# Shaping a nanobody interface against a DUF1798 family protein

A phenylalanine on a loop was the landmark of this site on a DUF1798 family protein from Bacillaceae. Side chains of the starting nanobody gathered around its ring, while nearby helices offered both hydrophobic and charged surfaces. Every structure and binding verdict here came from computation, and none from experiment.

Target sequence: MTEDEQKKLHLQTNKLKELNNEAYGYFKLYSEGEKAADFIETVKPFADQVKEELDEWKPLALEWIKWKKPPYLHPEQIDQMAENFEILSVTCFQKDTKRKKLTERYKSIEYTLSLILQP

Starting nanobody: DVQLVESGGGLVQPGGSLRLSCAASESISSIGYLAWYRQGPGEQRELVAVIFRFGIIQYADSVKGRFTISRDNAKNMVYLLMSNLRPEDTAVYYCNRDEKDPWGQGTQVTVSS

Co-folded model of the target and the binder:
Amino acid sequence: MTEDEQKKLHLQTNKLKELNNEAYGYFKLYSEGEKAADFIETVKPFADQVKEELDEWKPLALEWIKWKKPPYLHPEQIDQMAENFEILSVTCFQKDTKRKKLTERYKSIEYTLSLILQP
Amino acid sequence: DVQLVESGGGLVQPGGSLRLSCAASESISSIGYLAWYRQGPGEQRELVAVIFRFGIIQYADSVKGRFTISRDNAKNMVYLLMSNLRPEDTAVYYCNRDEKDPWGQGTQVTVSS
């Protein structure tokens, strides 16, 4: 895995951390407010952004696992995290989303991303 | 490209029910979300319902409790079950995955006594 690919992976992983935090912020905003999030103006742009970032990130993350062979991170965890993030990117706007479940999903995503960023 | 073809529209009395179908030309199992839109006479096209790949659903406020969106990945179908129909629901209904994709011909729903 080249130095440029490693730098790109780290940049993309940090962007995903930012999006995860943004999703948690949306949950706080919409769980306390009366206004429903608009699909076209709010939900769709964010869900699309998360999906696009995941699709670019995932091949490099899997290659990094193959190259680095960390004993604490397996390809199945990458797939599961990507699925969890897609779910989070939508459910963070829904008023009936349970706080415990959303928080667990947010923390699971943060944990997986942190494993890639370890020195 | 996935082609989406709407059907199931018709003339119905107020309080009646209809089920719209959206047939996909390819597998929909990997498509992140699919949606029903409608356009009434002289109106802009508006979102009616969205169904996401993992079963997450959103409805427009005007149809909540009356309409049900569902998807059947095995049959490559999306459905809109419309109940307790009102004259205000009169529109051409469209199925689409992304607004930037070409729109189909739609299916006309007319609610009139």

Residues are numbered sequentially along each chain, without an antibody scheme. Each candidate carried one change to the nanobody and was compared with the parent sequence, the best design up to that point.

## CDR3 and CDR1 near the target's F39 loop

The first candidate changed E to S at position 99 in CDR3, where the glutamate had rested against target I40. This was computed to be unfavorable, and the parent sequence stayed. No reliable bound arrangement emerged, but serine may have been too short to reach the loop.

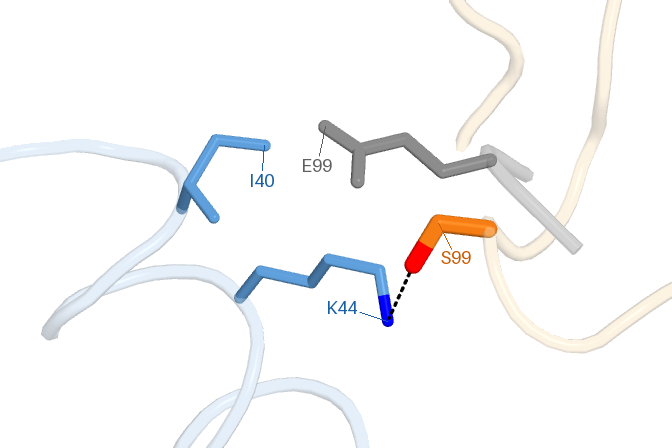
E to S at position 99, with the old side chain gray, the new one orange, and target I40 and K44 blue. Only one of the repeated predictions is pictured each time, with dashes for its possible hydrogen bonds; the description keeps to bonds found in a majority of the models.

In CDR1, Y33 lay against target F39 and K44 and hydrogen-bonded to D48. Changing Y to E at position 33 was computed to be strongly unfavorable. The complex became uncertain, plausibly because glutamate removed the ring and brought negative charge toward target D48.

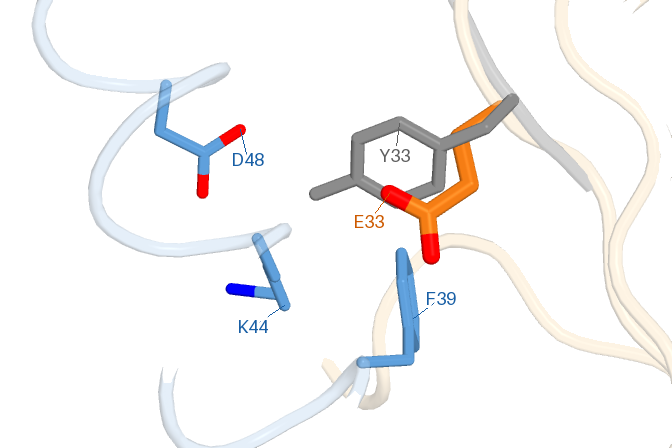
Y to E at position 33, overlaid on the parent's pose beside target F39, K44 and D48.

Y to F at position 33 removed only the hydroxyl that bonded to target D48. The result was computed to be highly unfavorable, with no dependable placement of the nanobody. A ring alone was apparently insufficient.

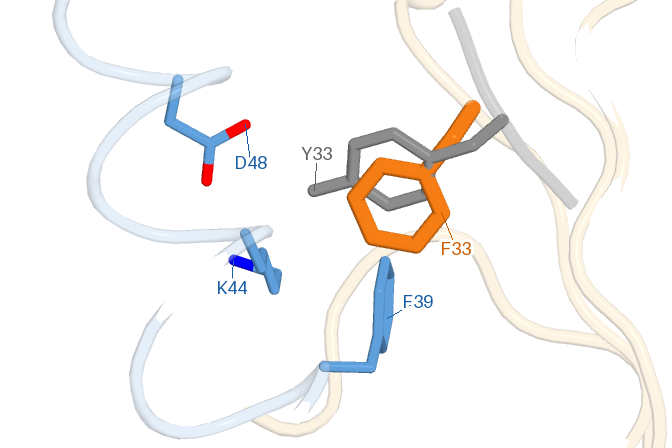
Y to F at position 33, near target F39, K44 and D48.

## CDR2 and CDR1 between the loop and the helices

I to K at position 56 replaced a CDR2 side chain touching target V90 and T91. It was computed to be very unfavorable and left the binding mode unresolved. Lysine's charge was probably costly to shield from water on this largely nonpolar patch.

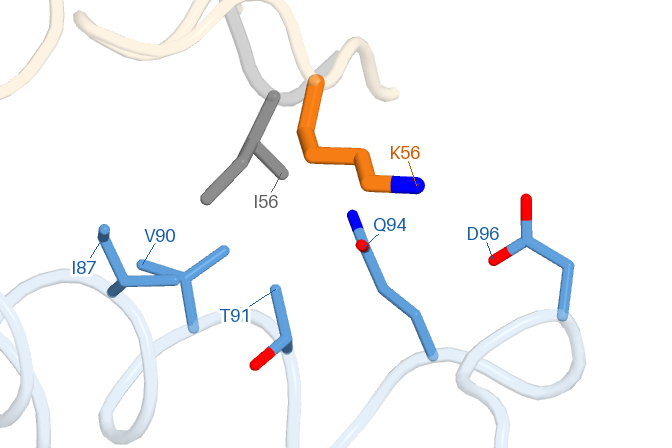
I to K at position 56, with target I87, V90, T91, Q94 and D96.

With Y to A at position 33, a methyl group replaced the side chain that met target F39, K44 and D48. This candidate was computed to be strongly unfavorable and could not be placed reliably. Alanine presumably supplied neither the packing nor the hydrogen bond.

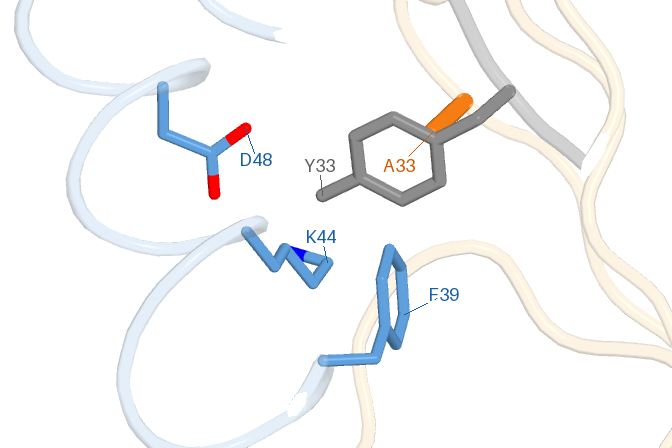
Y to A at position 33, beside target F39, K44 and D48.

The nanobody's F52 touched both F39 and V90 of the target. Changing F to E at position 52 was computed to be heavily unfavorable. No trustworthy complex resulted, likely because a carboxylate made a poor partner for these hydrophobic residues.

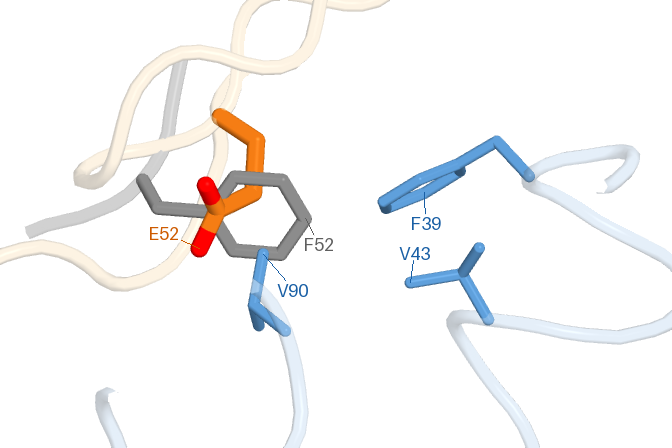
F to E at position 52, with target F39, V43 and V90.

F to V at position 54 shrank a CDR2 residue lying across target E83, E86 and I87. This was computed to be unfavorable. Valine still reached E86 and I87 but lost E83. Binder Y33 gained a hydrogen bond to target K44, and binder R53 a salt bridge to target E83, yet these apparently could not replace the ring's broad surface.

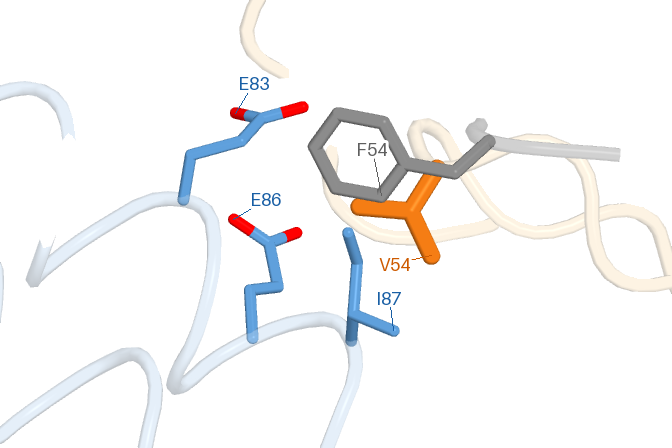
F to V at position 54, against target E83, E86 and I87.

Next, F to L at position 52 exchanged the ring contacting target F39 and V90 for a branched hydrocarbon. The exchange was computed to be very unfavorable, and the pose was uncertain. Hydrophobicity alone seemed inadequate without phenylalanine's size and flat shape.

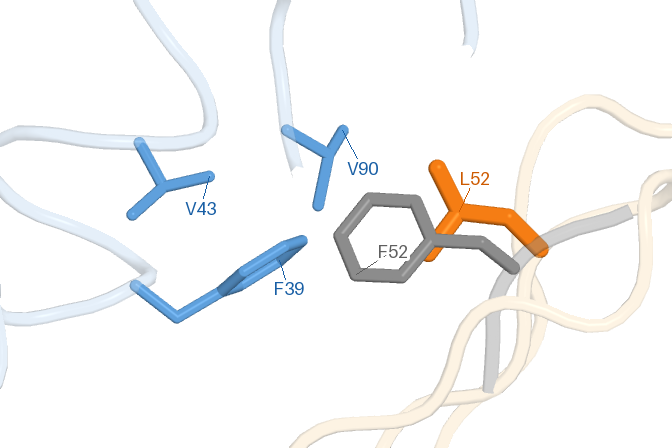
F to L at position 52, near target F39, V43 and V90.

F to E at position 54 put an acid where the ring had covered target E83, E86 and I87. Computed to be strongly unfavorable, it yielded no credible bound structure. Repulsion from the target glutamates probably compounded the lost packing.

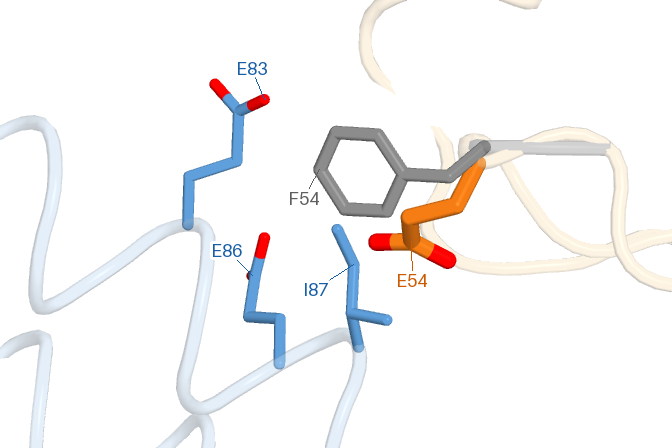
F to E at position 54, overlaid on the parent's pose with target E83, E86 and I87.

In CDR2, R53 formed a salt bridge with target E86. Changing R to L at position 53 was computed to be highly unfavorable, so the starting nanobody remained the parent sequence. The geometry was unresolved, but leucine's inability to offer E86 a polar partner was a likely cause.

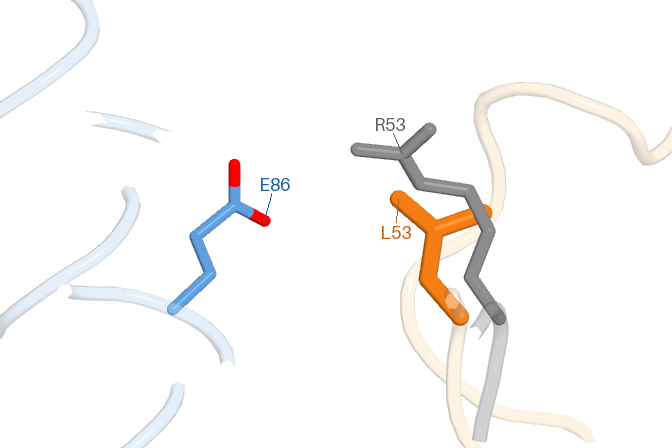
R to L at position 53, beside target E86.

## The helical face and the surroundings of target F39

G to F at position 32 added a ring in CDR1, where glycine had made no lasting target contact. This was computed to be favorable, and the candidate became the parent sequence. F32 settled against target A47, K51 and E86, while binder Q58 gained contact with target F39. The ring probably filled unused space, since even charged residues offer carbon segments for packing.

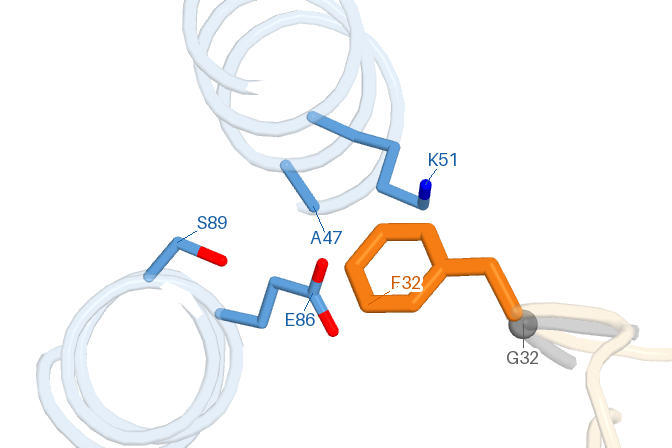
G to F at position 32, with target A47, K51, E86 and S89.

V to G at position 50 deleted a CDR2 side chain touching target F39. The deletion was computed to be strongly unfavorable. Glycine made no persistent contact, and although binder F52 reached target K44, Y33 lost its hold on target D48 and Q58 its hydrogen bond to the target's A37 backbone. Valine may therefore have helped position its neighbors.

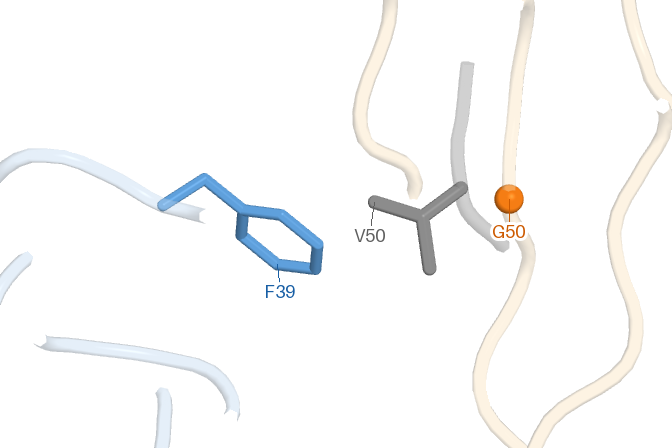
V to G at position 50, beside target F39.

In this parent sequence, Y33 touched target F39, K44 and D48 and hydrogen-bonded to D48. Y to N at position 33 was computed to be very unfavorable, giving no clear binding mode. Asparagine can donate hydrogen bonds, but it likely lacked the necessary reach and surface.

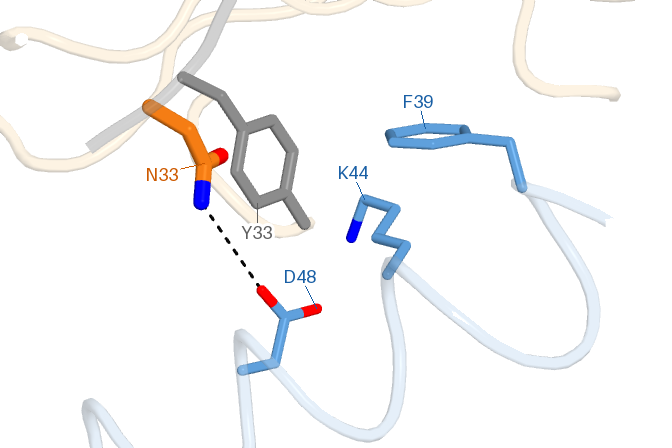
Y to N at position 33, near target F39, K44 and D48.

F to H at position 32 put a smaller, more polar ring in place of the one against target A47, K51 and E86. It was computed to be unfavorable. Histidine hydrogen-bonded to the A47 backbone and kept K51 but lost E86. Elsewhere, binder I56 met target I87, and the binder's I57 backbone hydrogen-bonded to target Q94. Phenylalanine's wider packing seemed worth more than these gains.

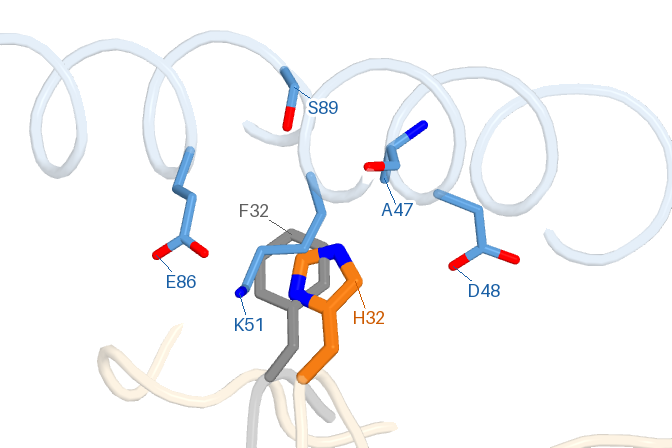
F to H at position 32, with target A47, D48, K51, E86 and S89.

F to Y at position 52 added a hydroxyl to the ring touching target F39 and V90. The addition was computed to be highly unfavorable. Both contacts survived, but binder Y33 stopped packing against target D48, and binder Q58 lost target A37 and F39. Accommodating the hydroxyl may have disturbed the surrounding fit.

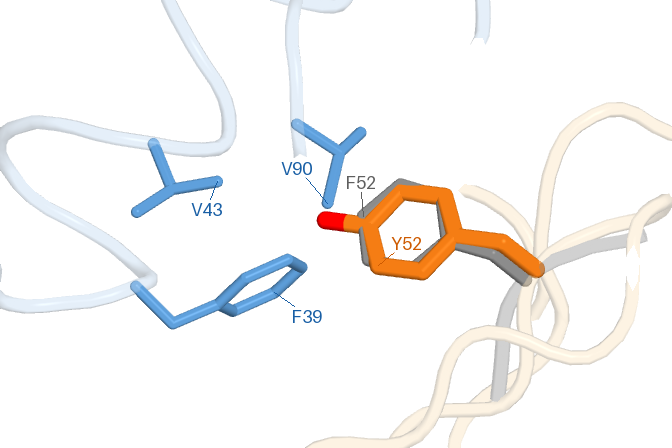
F to Y at position 52, beside target F39, V43 and V90.

Y to F at position 33, now alongside F32, again removed the hydroxyl bonded to target D48. It was computed to be strongly unfavorable, with no reliable pose. The added packing next door apparently could not substitute for that bond.

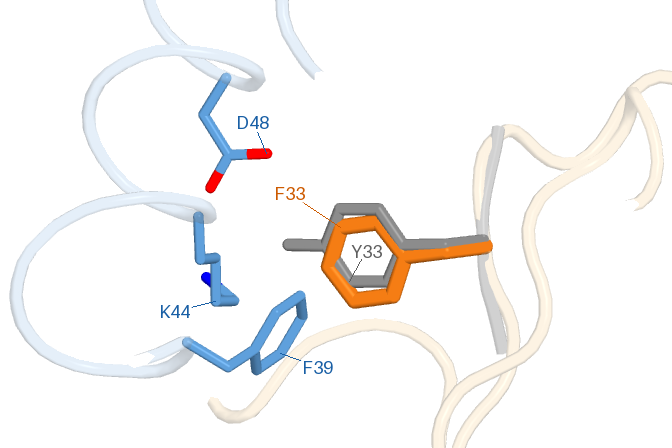
Y to F at position 33, with target F39, K44 and D48.

## Polar contacts of CDR2 and CDR1

In CDR2, Q58 touched target F39 and hydrogen-bonded to the target's A37 backbone. Q to I at position 58 was computed to be favorable and joined F32 in the parent sequence. Isoleucine gave up the hydrogen bond but kept F39, suggesting that a nonpolar neighbor suited that ring better.

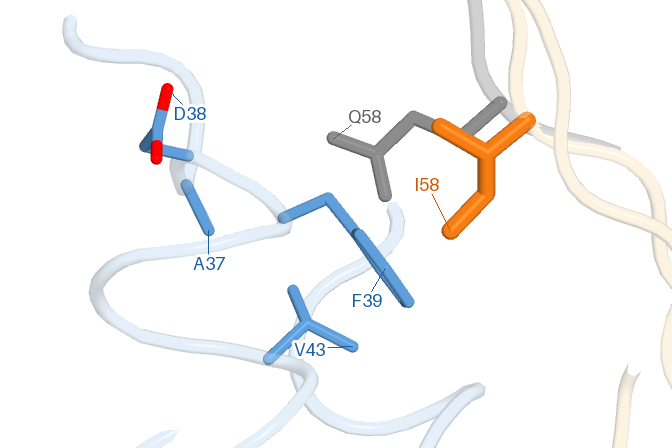
Q to I at position 58, near target A37, D38, F39 and V43.

R to Y at position 53 replaced the arginine paired with target E86. Computed to be favorable, this change was also carried forward. Tyrosine both hydrogen-bonded to E86 and lay against it. Set beside the leucine result, this suggested that the position needed a polar partner for E86, though not necessarily a charged one.

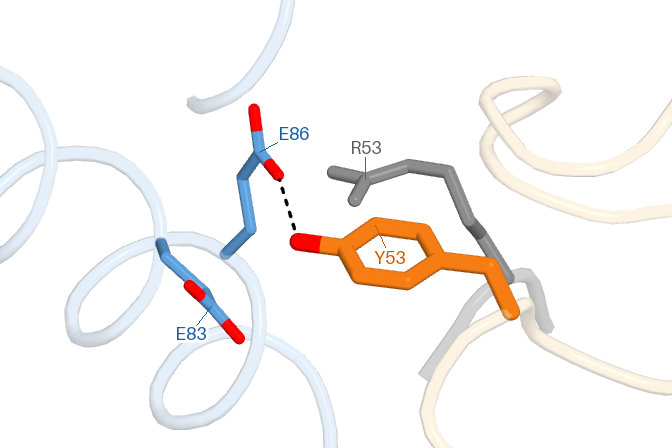
R to Y at position 53, with target E83 and E86.

Y to T at position 33 put a short hydroxyl-bearing residue where tyrosine had touched target F39 and K44 and bonded to D48. This was computed to be heavily unfavorable and was not kept. Threonine held no stable target contact, probably because its hydroxyl sat too close to its own backbone to reach across.

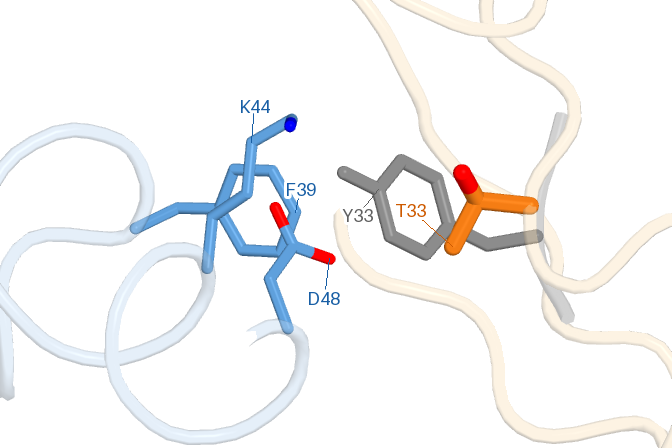
Y to T at position 33, beside target F39, K44 and D48.

## The whole interface

The best design combined G to F at position 32, R to Y at position 53 and Q to I at position 58. It was computed to be far more favorable than the start, and its interface was predicted with confidence.

Final nanobody: DVQLVESGGGLVQPGGSLRLSCAASESISSIFYLAWYRQGPGEQRELVAVIFYFGIIIYADSVKGRFTISRDNAKNMVYLLMSNLRPEDTAVYYCNRDEKDPWGQGTQVTVSS

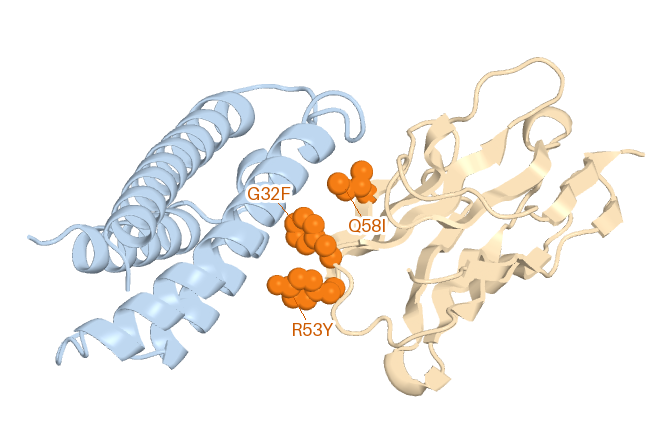
The final complex, with the target pale blue, the binder pale orange and side chains differing from the start as orange spheres.

The predictions favored a binder that surrounded target F39 with hydrophobic surface from Y33, framework L47, V50, F52 and I58. Position 33 preferred tyrosine over every alternative tried, probably because it combined a ring with a hydrogen bond to target D48. Position 52 preferred phenylalanine even over leucine and tyrosine.

Along the helices, the predictions favored broad rings at binder positions 32 and 54, a tyrosine at 53 to bond with target E86, and isoleucine over lysine at 56 beside target V90. In CDR3, glutamate was preferred to serine at 99 and ended up against target K44. Binder D98 formed a salt bridge with that lysine but also sat near the like-charged target D48, and it was never varied.

The changes to avoid, by these predictions, were shrinking the side chains at positions 33, 50, 52 and 54, putting charge on hydrophobic contacts, and leaving target D48 or E86 without a polar partner.